# Editing a nanobody against an SDR family oxidoreductase

The target is an SDR family NAD(P)-dependent oxidoreductase from Bacteroidota, possibly just one domain of it: MSKLKNKVAVITGGNSGIGFGIAEAFKNEGASGTITGRNEVTLNNAVAALKSDFIGIAGDVTKSDDLENIFKKTSDKFGKIDVLVVNAGGVVDGLPMADIENITEEGYDRYMDLNLKSSYFTVKKALPYLNDGASIILIGSSAAHRAAPGMAIYSAAKAAIISLAKGLSLDLLPRKIRVNTLSPDL

The starting nanobody is: QVQLQESGGGLVQPGGSLRLSCAASGSISSPAIYGWYRQTPGNQRELVATILGPSFKDYADSLKGRFTISRENAENTVYLQMNSLKPEDTAIYYCKYDNPFLPGVDEEYWGQGTQVTVSS

The predicted pose of the binder on its target:
């Protein structure tokens, strides 16, 4: 019947794409929790579609205070978290991917911040709010395994997510928290 | 344990259509992600399509518009409708079941594959 009944979930970047698809699937299995996103319009639309079982908290996953706020408010409303989906990432707003001749150091930093660093610190900031036995899913990309012009830094970050999941799974084994990757073809 | 059985492969002429089926049995859990992958000799398996929950479907960019993934919940069966087939679509097609979402459960299963051959 409802496999996630009474379970609490957080999905970063849950306002569109696979993040919303996961949130919708979780709601249909009886979960409650939080979706996040930076775009308040798409976030509000996604929350309306998920009805009262989910709330939306606007936030930028590259900002530590926003991450703390997301997890604190989720815990205050629903209790500790059973499933964390780390999905926020992708193209940096206003900064298209660039090849090695055209990438700036700022561009490099912003892509790494969004697509790798934010995943690590999303997990770290969530730890006080996770139940033992929780599941963490890091959303990867087929770009981790395939090369394309202009995508080297993004692909490197997504390949690092695969390795990160393995290392975090070892770190969190004493709490019986599992860390896995899921790589949709984006 | 989950078992996946693919069917519907075969020989087809360019421009033709096939519908692949993936029947899942055993200890099926929801929510779960189903995917179709394909493999040509000497290459890694590549994602063809993914389906999750009521509304999420995604496709490899080069296949969008020609291939459609769908699901029959009552029978735990996932389909891949392949239209306008090209010789480049010749491959072994695999079904994947993946459920990383349930606390304390980590499940990934593959079918044995079904051959699709597109030749004039």
């Amino acid at each position: 019947m409802s496999k996630l009944k009474n379970k609490v979930a957080v999905i970063t970047g849950g306002n569109s794409g696979i993040g919303f698809g996961i949130a919708e699937a979780f709601k249909n299995e009886g979960a409650s929790g939080t979706i996040t996103g930076r775009n308040e319009v798409t976030l509000n639309n996604a929350v309306a579609a998920l009805k009262s079982d989910f709330i939306g908290i606007a936030g930028d996953v590259t900002k530590s205070d926003d991450l703390e706020n997301i997890f604190k408010k989720t815990s205050d409303k629903f209790g500790k978290i059973d499933v964390l989906v780390v999905n926020a990432g992708g193209v940096v707003d206003g900064l298209p991917m660039a090849d090695i001749e055209n990438i700036t150091e700022e561009g490099y930093d912003r892509y790494m911040d969004l697509n790798l660093k934010s995943s690590y610190f999303t997990v770290k900031k969530a730890l006080p709010y996770l139940n033992d036995g929780a599941s963490i899913i890091l959303i990867g990309s087929s770009a981790a395994h395939r090369a394309a012009p202009g995508m080297a830094i993004y692909s490197a970050a997504k390949a690092a997510i695969i390795s990160l999941a393995k290392g975090l799974s070892l770190d969190l084994l004493p709490r019986k928290i599992r860390v896995n990757t899921l790589s949709p073809d984006l | 344990q989950v078992q996946l059985q693919e069917s519907g492969g075969g020989l087809v002429q360019p421009g033709g259509s096939l519908r692949l089926s993936c029947a899942a049995s055993g200890s099926i859990s929801s929510p779960a992600i189903y995917g179709w992958y394909r493999q040509t000799p000497g290459n890694q398996r590549e994602l063809v399509a993914t389906i999750l929950g009521p509304s999420f479907k995604d496709y490899a960019d080069s296949l969008k518009g020609r291939f459609t993934i769908s699901r029959e919940n009552a029978e735990n069966t996932v389909y891949l409708q392949m239209n306008s087939l090209k010789p480049e679509d010749t491959a072994i097609y695999y079904c994947k079941y993946d459920n990383p979402f349930l606390p304390g459960v980590d499940e990934e299963y593959w079918g044995q594959g079904t051959q699709v051959t597109v030749s004039s």

Numbering runs sequentially along each chain, with no antibody scheme. All structures and binding effects here are computational predictions, with no experiments behind them.

The site combines a target helix (I18, I22, F26, E29), neighboring strands (S135, I137, R178, L182) and both ends of the chain. The nanobody's CDR1 and CDR2 meet the helix, while CDR3 reaches across the strands. Each variant edits the parent, the best nanobody so far.

## F56->H + F101->L

Can two phenylalanines be replaced together? This variant ranks worse, with no reliable pose. In the parent, F56 in CDR2 rests on target G17, I18 and G21, and F101 in CDR3 on I22, F26 and I137. A polar histidine or smaller leucine may cover these nonpolar surfaces less well.

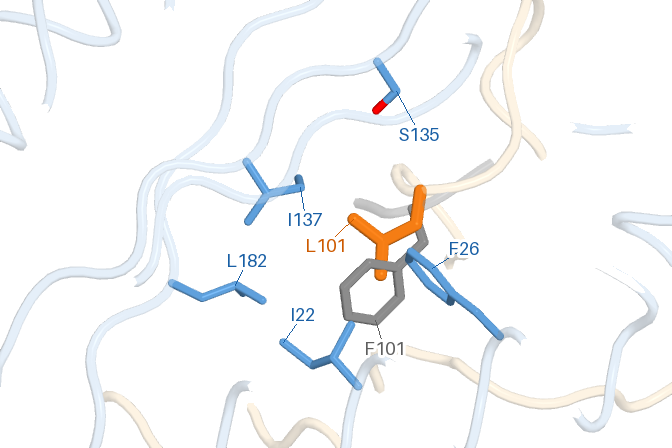
F101->L beside target I22, F26 and I137, with the old side chain gray, the new one orange and target residues blue. Here and below, any dashes link polar atoms that lie close in one sampled model; the text goes by what most predictions agree on, which may be fewer bonds.

## P31->A + G104->D

What about exchanging a proline and a glycine? Binding is predicted to improve, and this becomes the parent. In CDR1, P31 touches target L4, F26 and E29, whereas A31 keeps only F26. In CDR3, position 104 trades a backbone hydrogen bond to target R178 for one to G133.

The pose shifts: CDR1 gains contacts with target K3 and a hydrogen bond to E29, while CDR2 releases E24 and A25. This repositioning may explain the gain, but neither edit can be credited alone.

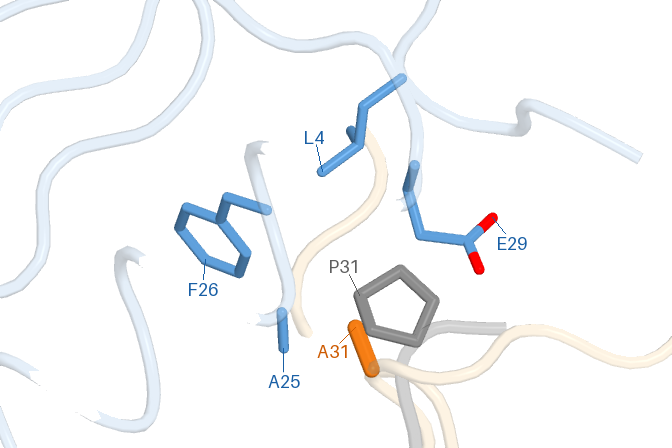
P31->A near target L4, A25, F26 and E29.

## S29->H + A31->Y + D58->N

Can CDR1 take rings while CDR2 sheds a charge? The variant ranks far worse and finds no dependable placement. D58->N removes an acid near target D185, which could ease repulsion. However, S29 lies against target K3 and A31 against F26, where rings may not fit.

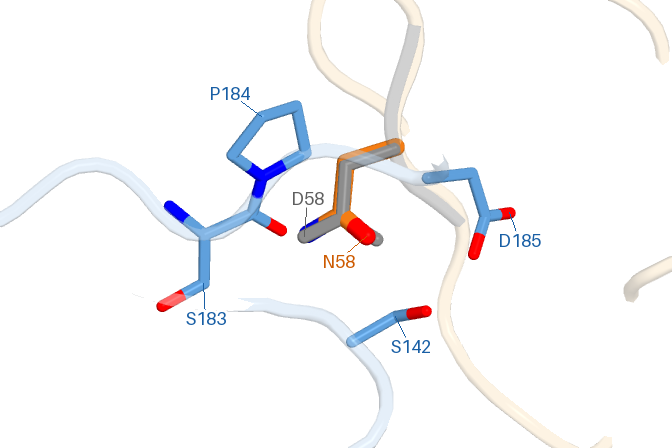
D58->N, laid onto the parent's pose, near target S183, P184 and D185.

## A31->K + Y59->M

How do lysine and methionine fare? They are predicted to impair binding greatly, leaving the pose uncertain. Y59 in CDR2 only grazes target D185, so suspicion falls more on placing a long, charged lysine where A31 meets target F26.

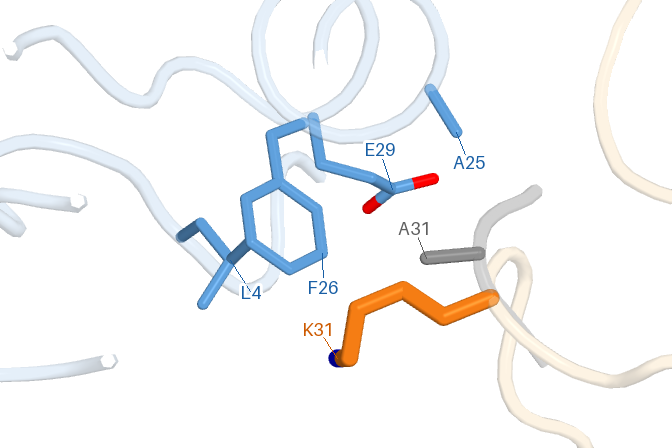
A31->K near target L4, A25, F26 and E29.

## I28->V + A31->V + D104->G

Do two valines and a restored glycine help? The modelled interaction gets weaker. V28, like I28, only brushes the target's N-terminus, V31 adds target A25 to F26, and G104 keeps the backbone bond to G133. Elsewhere, binder P103 gains target V83, while binder L52 loses I22. That loss may matter, but the contacts give no clear explanation.

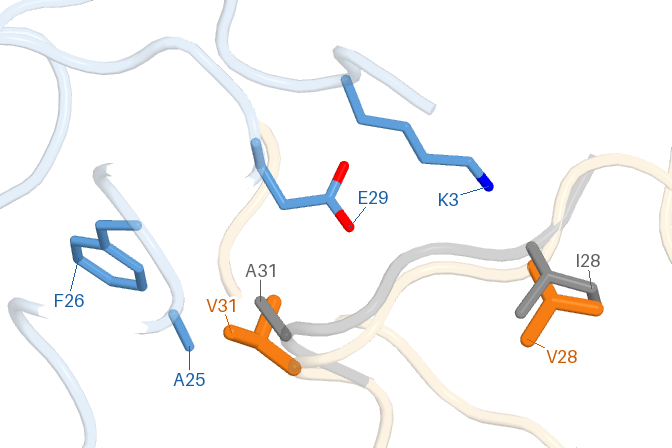
A31->V and I28->V with target K3, A25, F26 and E29.

## S29->E + L52->A

What about an acid in CDR1 and a shorter side chain in CDR2? The pair ranks far worse, without a trustworthy pose. Glutamate could attract target K3, which S29 touches, but the target's own E29 is also nearby. Alanine probably cannot reach target I22 as L52 does.

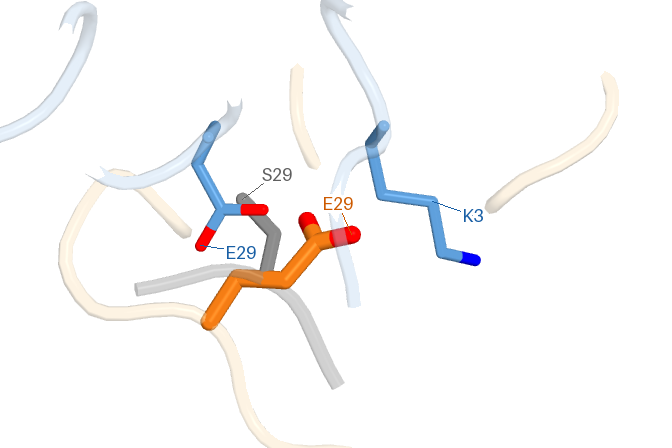
S29->E near target K3 and E29.

## F56->K + F101->L

Can lysine and leucine stand in for the phenylalanines? Predicted binding is much weaker, and the pose is unresolved. Lysine brings a charge to F56's nonpolar spot by target I18, and leucine removes the ring lying on target F26, I137 and L182. As in the first variant, the two effects cannot be separated.

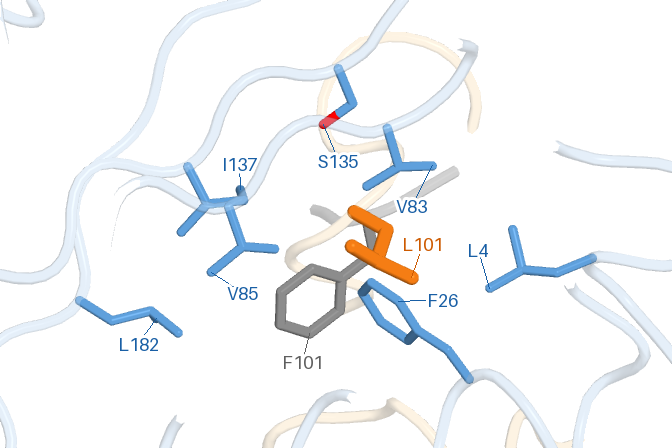
F101->L, laid onto the parent's pose, among target F26, I137 and L182.

## Y97->K + P100->F

Does CDR3 accept a lysine and another ring? This variant ranks far worse, with no convincing placement. Lysine puts a like charge where Y97 hydrogen-bonds to target K3. P100 sits on target I137 and makes backbone hydrogen bonds to S135 and R178, an arrangement that may depend on its compact, rigid ring.

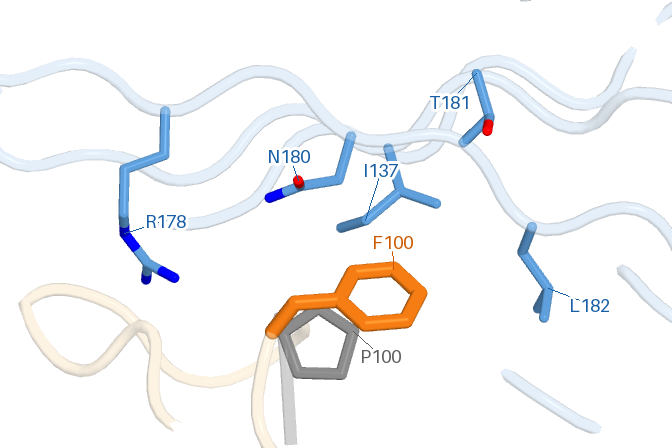
P100->F near target I137, R178, N180 and L182.

## F101->V + L102->Y

Can the aromatic ring move one position along CDR3? The modelled interaction gets far weaker, and no pose is reliable. Valine offers target F26, I137 and L182 less surface than F101. Tyrosine may crowd target K3 and L4, where L102 nestles while its backbone bonds to R178.

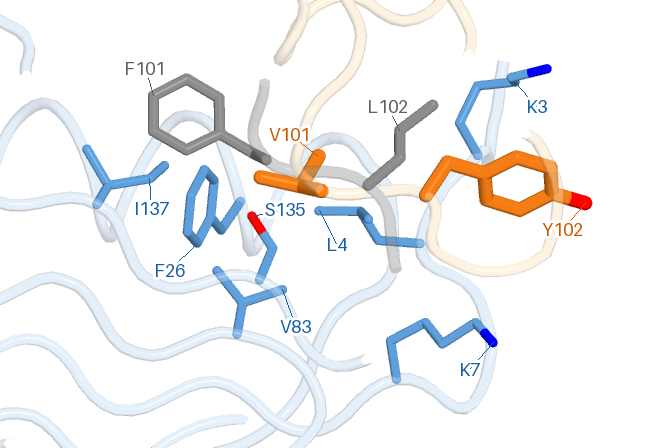
F101->V and L102->Y with target K3, L4, F26 and I137.

## S27->Q + S29->H

Can two CDR1 serines grow? The result ranks far worse, and its placement is unclear. Both meet target K3, S27 through a backbone hydrogen bond and S29 through close contact. Longer side chains may disturb that approach.

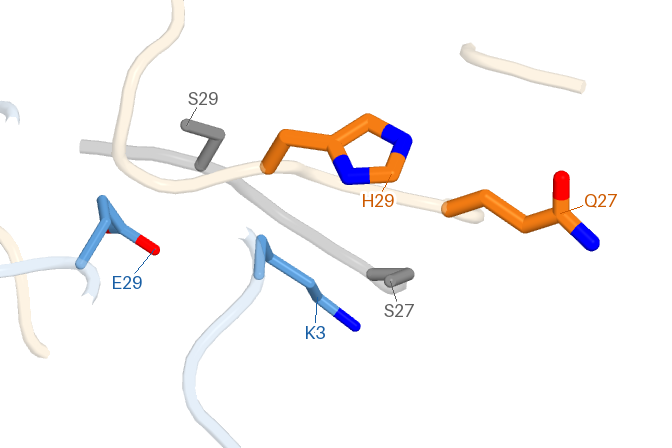
S29->H and S27->Q near target K3 and E29.

## P100->Y + D104->Y + E107->N

What do two tyrosines and an asparagine do to CDR3? They are predicted to impair binding severely, with no settled pose. Bulky rings replace P100, on the target's strands, and D104, bonded to target G133. Asparagine also cannot reproduce E107's salt bridge to target K3. Any of these could contribute.

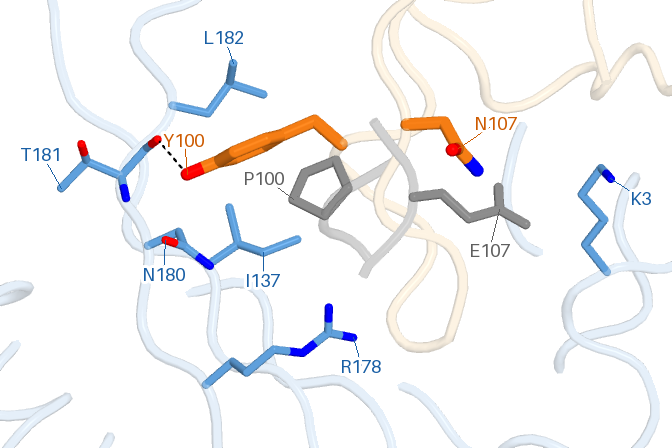
P100->Y and E107->N with target K3, I137, R178 and L182.

## S27->R + I28->V + E107->D

How do three edits around target K3 fare? The variant ranks far worse and lacks a credible pose. I28 makes only glancing contact, but arginine at 27 could repel that lysine. Aspartate keeps E107's charge yet may be too short for its salt bridge.

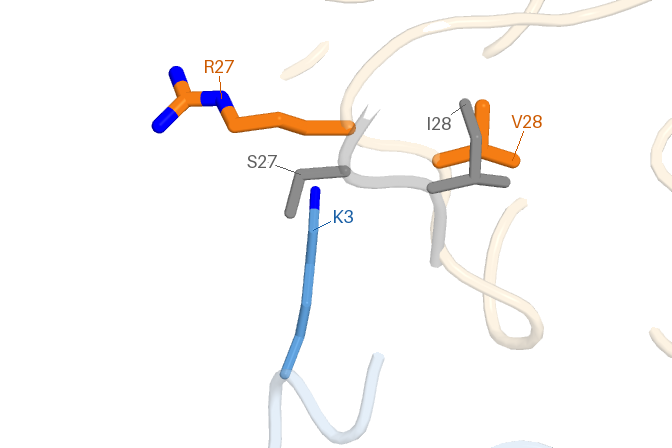
S27->R and I28->V beside target K3.

## G53->L + D106->R

What follows from adding a leucine and reversing a charge? The modelled interaction gets much stronger, making this the new parent. G53 in CDR2 has no lasting contact, whereas L53 lies against target G21, whose lack of a side chain leaves room on the helix. In CDR3, D106's salt bridge to target R178 gives way to a hydrogen bond from R106 to target N180. That bridge is evidently dispensable here, though either edit could drive the gain.

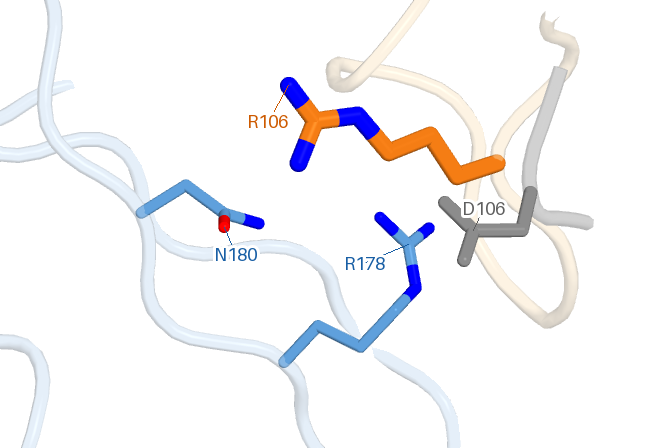
D106->R with target R178 and N180.

## L53->F + F56->G + Y59->F

Can a ring at 53 replace the one at 56? Binding is predicted to weaken. F53 extends beyond target G21 to I18, I22 and A25, and F59 retains Y59's backbone bond to target R146. But F56 now covers target I18, I139, L182 and P184, while glycine merely skims I18 and P184. The added helix contact apparently does not make up for this.

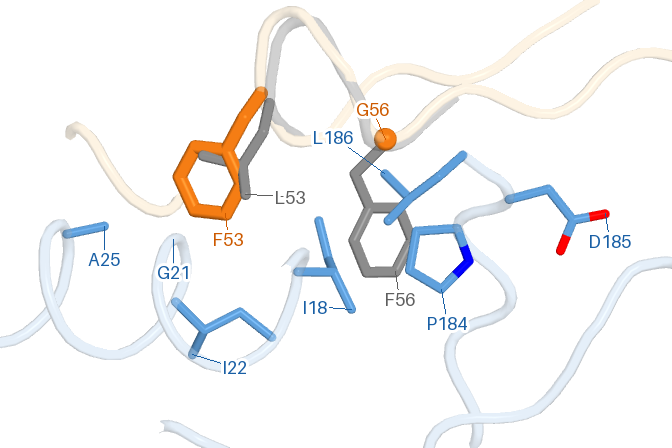
L53->F and F56->G with target I18, G21, I22, A25 and P184.

## I28->V + K57->T

Do these two shorter side chains matter? The variant ranks about the same, so the parent stays. V28 loses I28's faint contact with target M1 and E29. In CDR2, T57 preserves K57's hydrogen bond to target D185, which joins the backbones and needs no lysine.

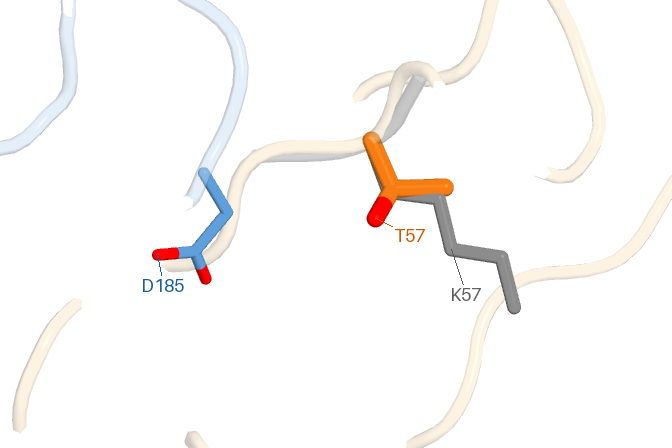
K57->T beside target D185.

## Y34->M + K57->T + E108->I

What if that threonine comes with two other edits? This variant ranks better and is kept. T57 again holds the backbone bond to target D185, while positions 34 in CDR1 and 108 in CDR3 make no persistent target contact before or after. The contacts do not explain the gain, though an effect on loop shape is possible.

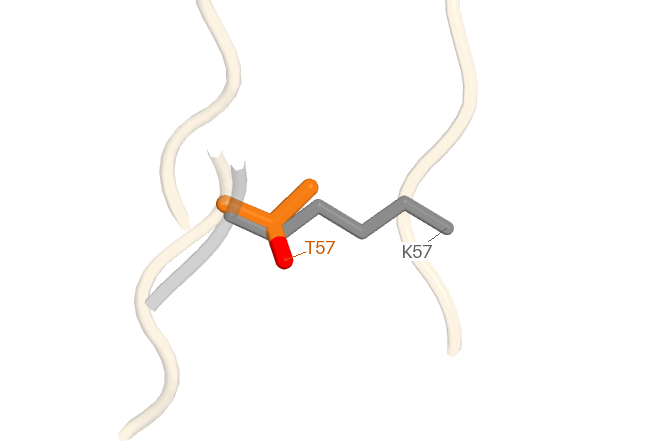
K57->T, with no target residue close enough to be drawn.

## The resulting design

The best design carries P31->A + Y34->M + G53->L + K57->T + G104->D + D106->R + E108->I. It ranks far better than the start, with a confidently predicted interface.

Its sequence is: QVQLQESGGGLVQPGGSLRLSCAASGSISSAAIMGWYRQTPGNQRELVATILLPSFTDYADSLKGRFTISRENAENTVYLQMNSLKPEDTAIYYCKYDNPFLPDVREIYWGQGTQVTVSS

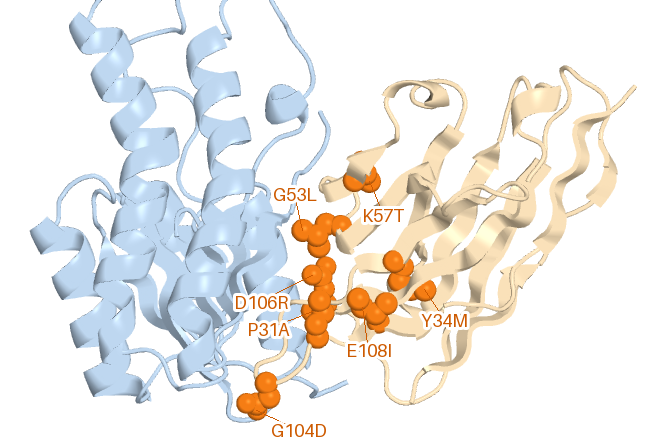
The final complex, with the target pale blue, the binder pale orange and side chains that differ from the start as orange spheres.

## What this target wants

The predictions favor a hydrophobic center, although combined edits make each position's role an inference. Binder F56 covers target I18, I22, I139, L182 and P184, and F101 covers F26, I137 and L182. Leucines at 52 and 53 meet the target helix, with a small alanine at 31 against A25 and F26.

Around that center, the models favor P100 and L102 for backbone bonding to the target's strands, with further backbone bonds from binder 57 to target D185 and from 104 to G133. Binder R106 reaches target N180, and S30 bonds to E29. Target K3 appears to prefer serines at 27 and 29 and a glutamate at 107.

The predictions argue against replacing either central phenylalanine, shortening L52, enlarging positions 27, 29, 31 or 100, or bringing positive charge close to target K3.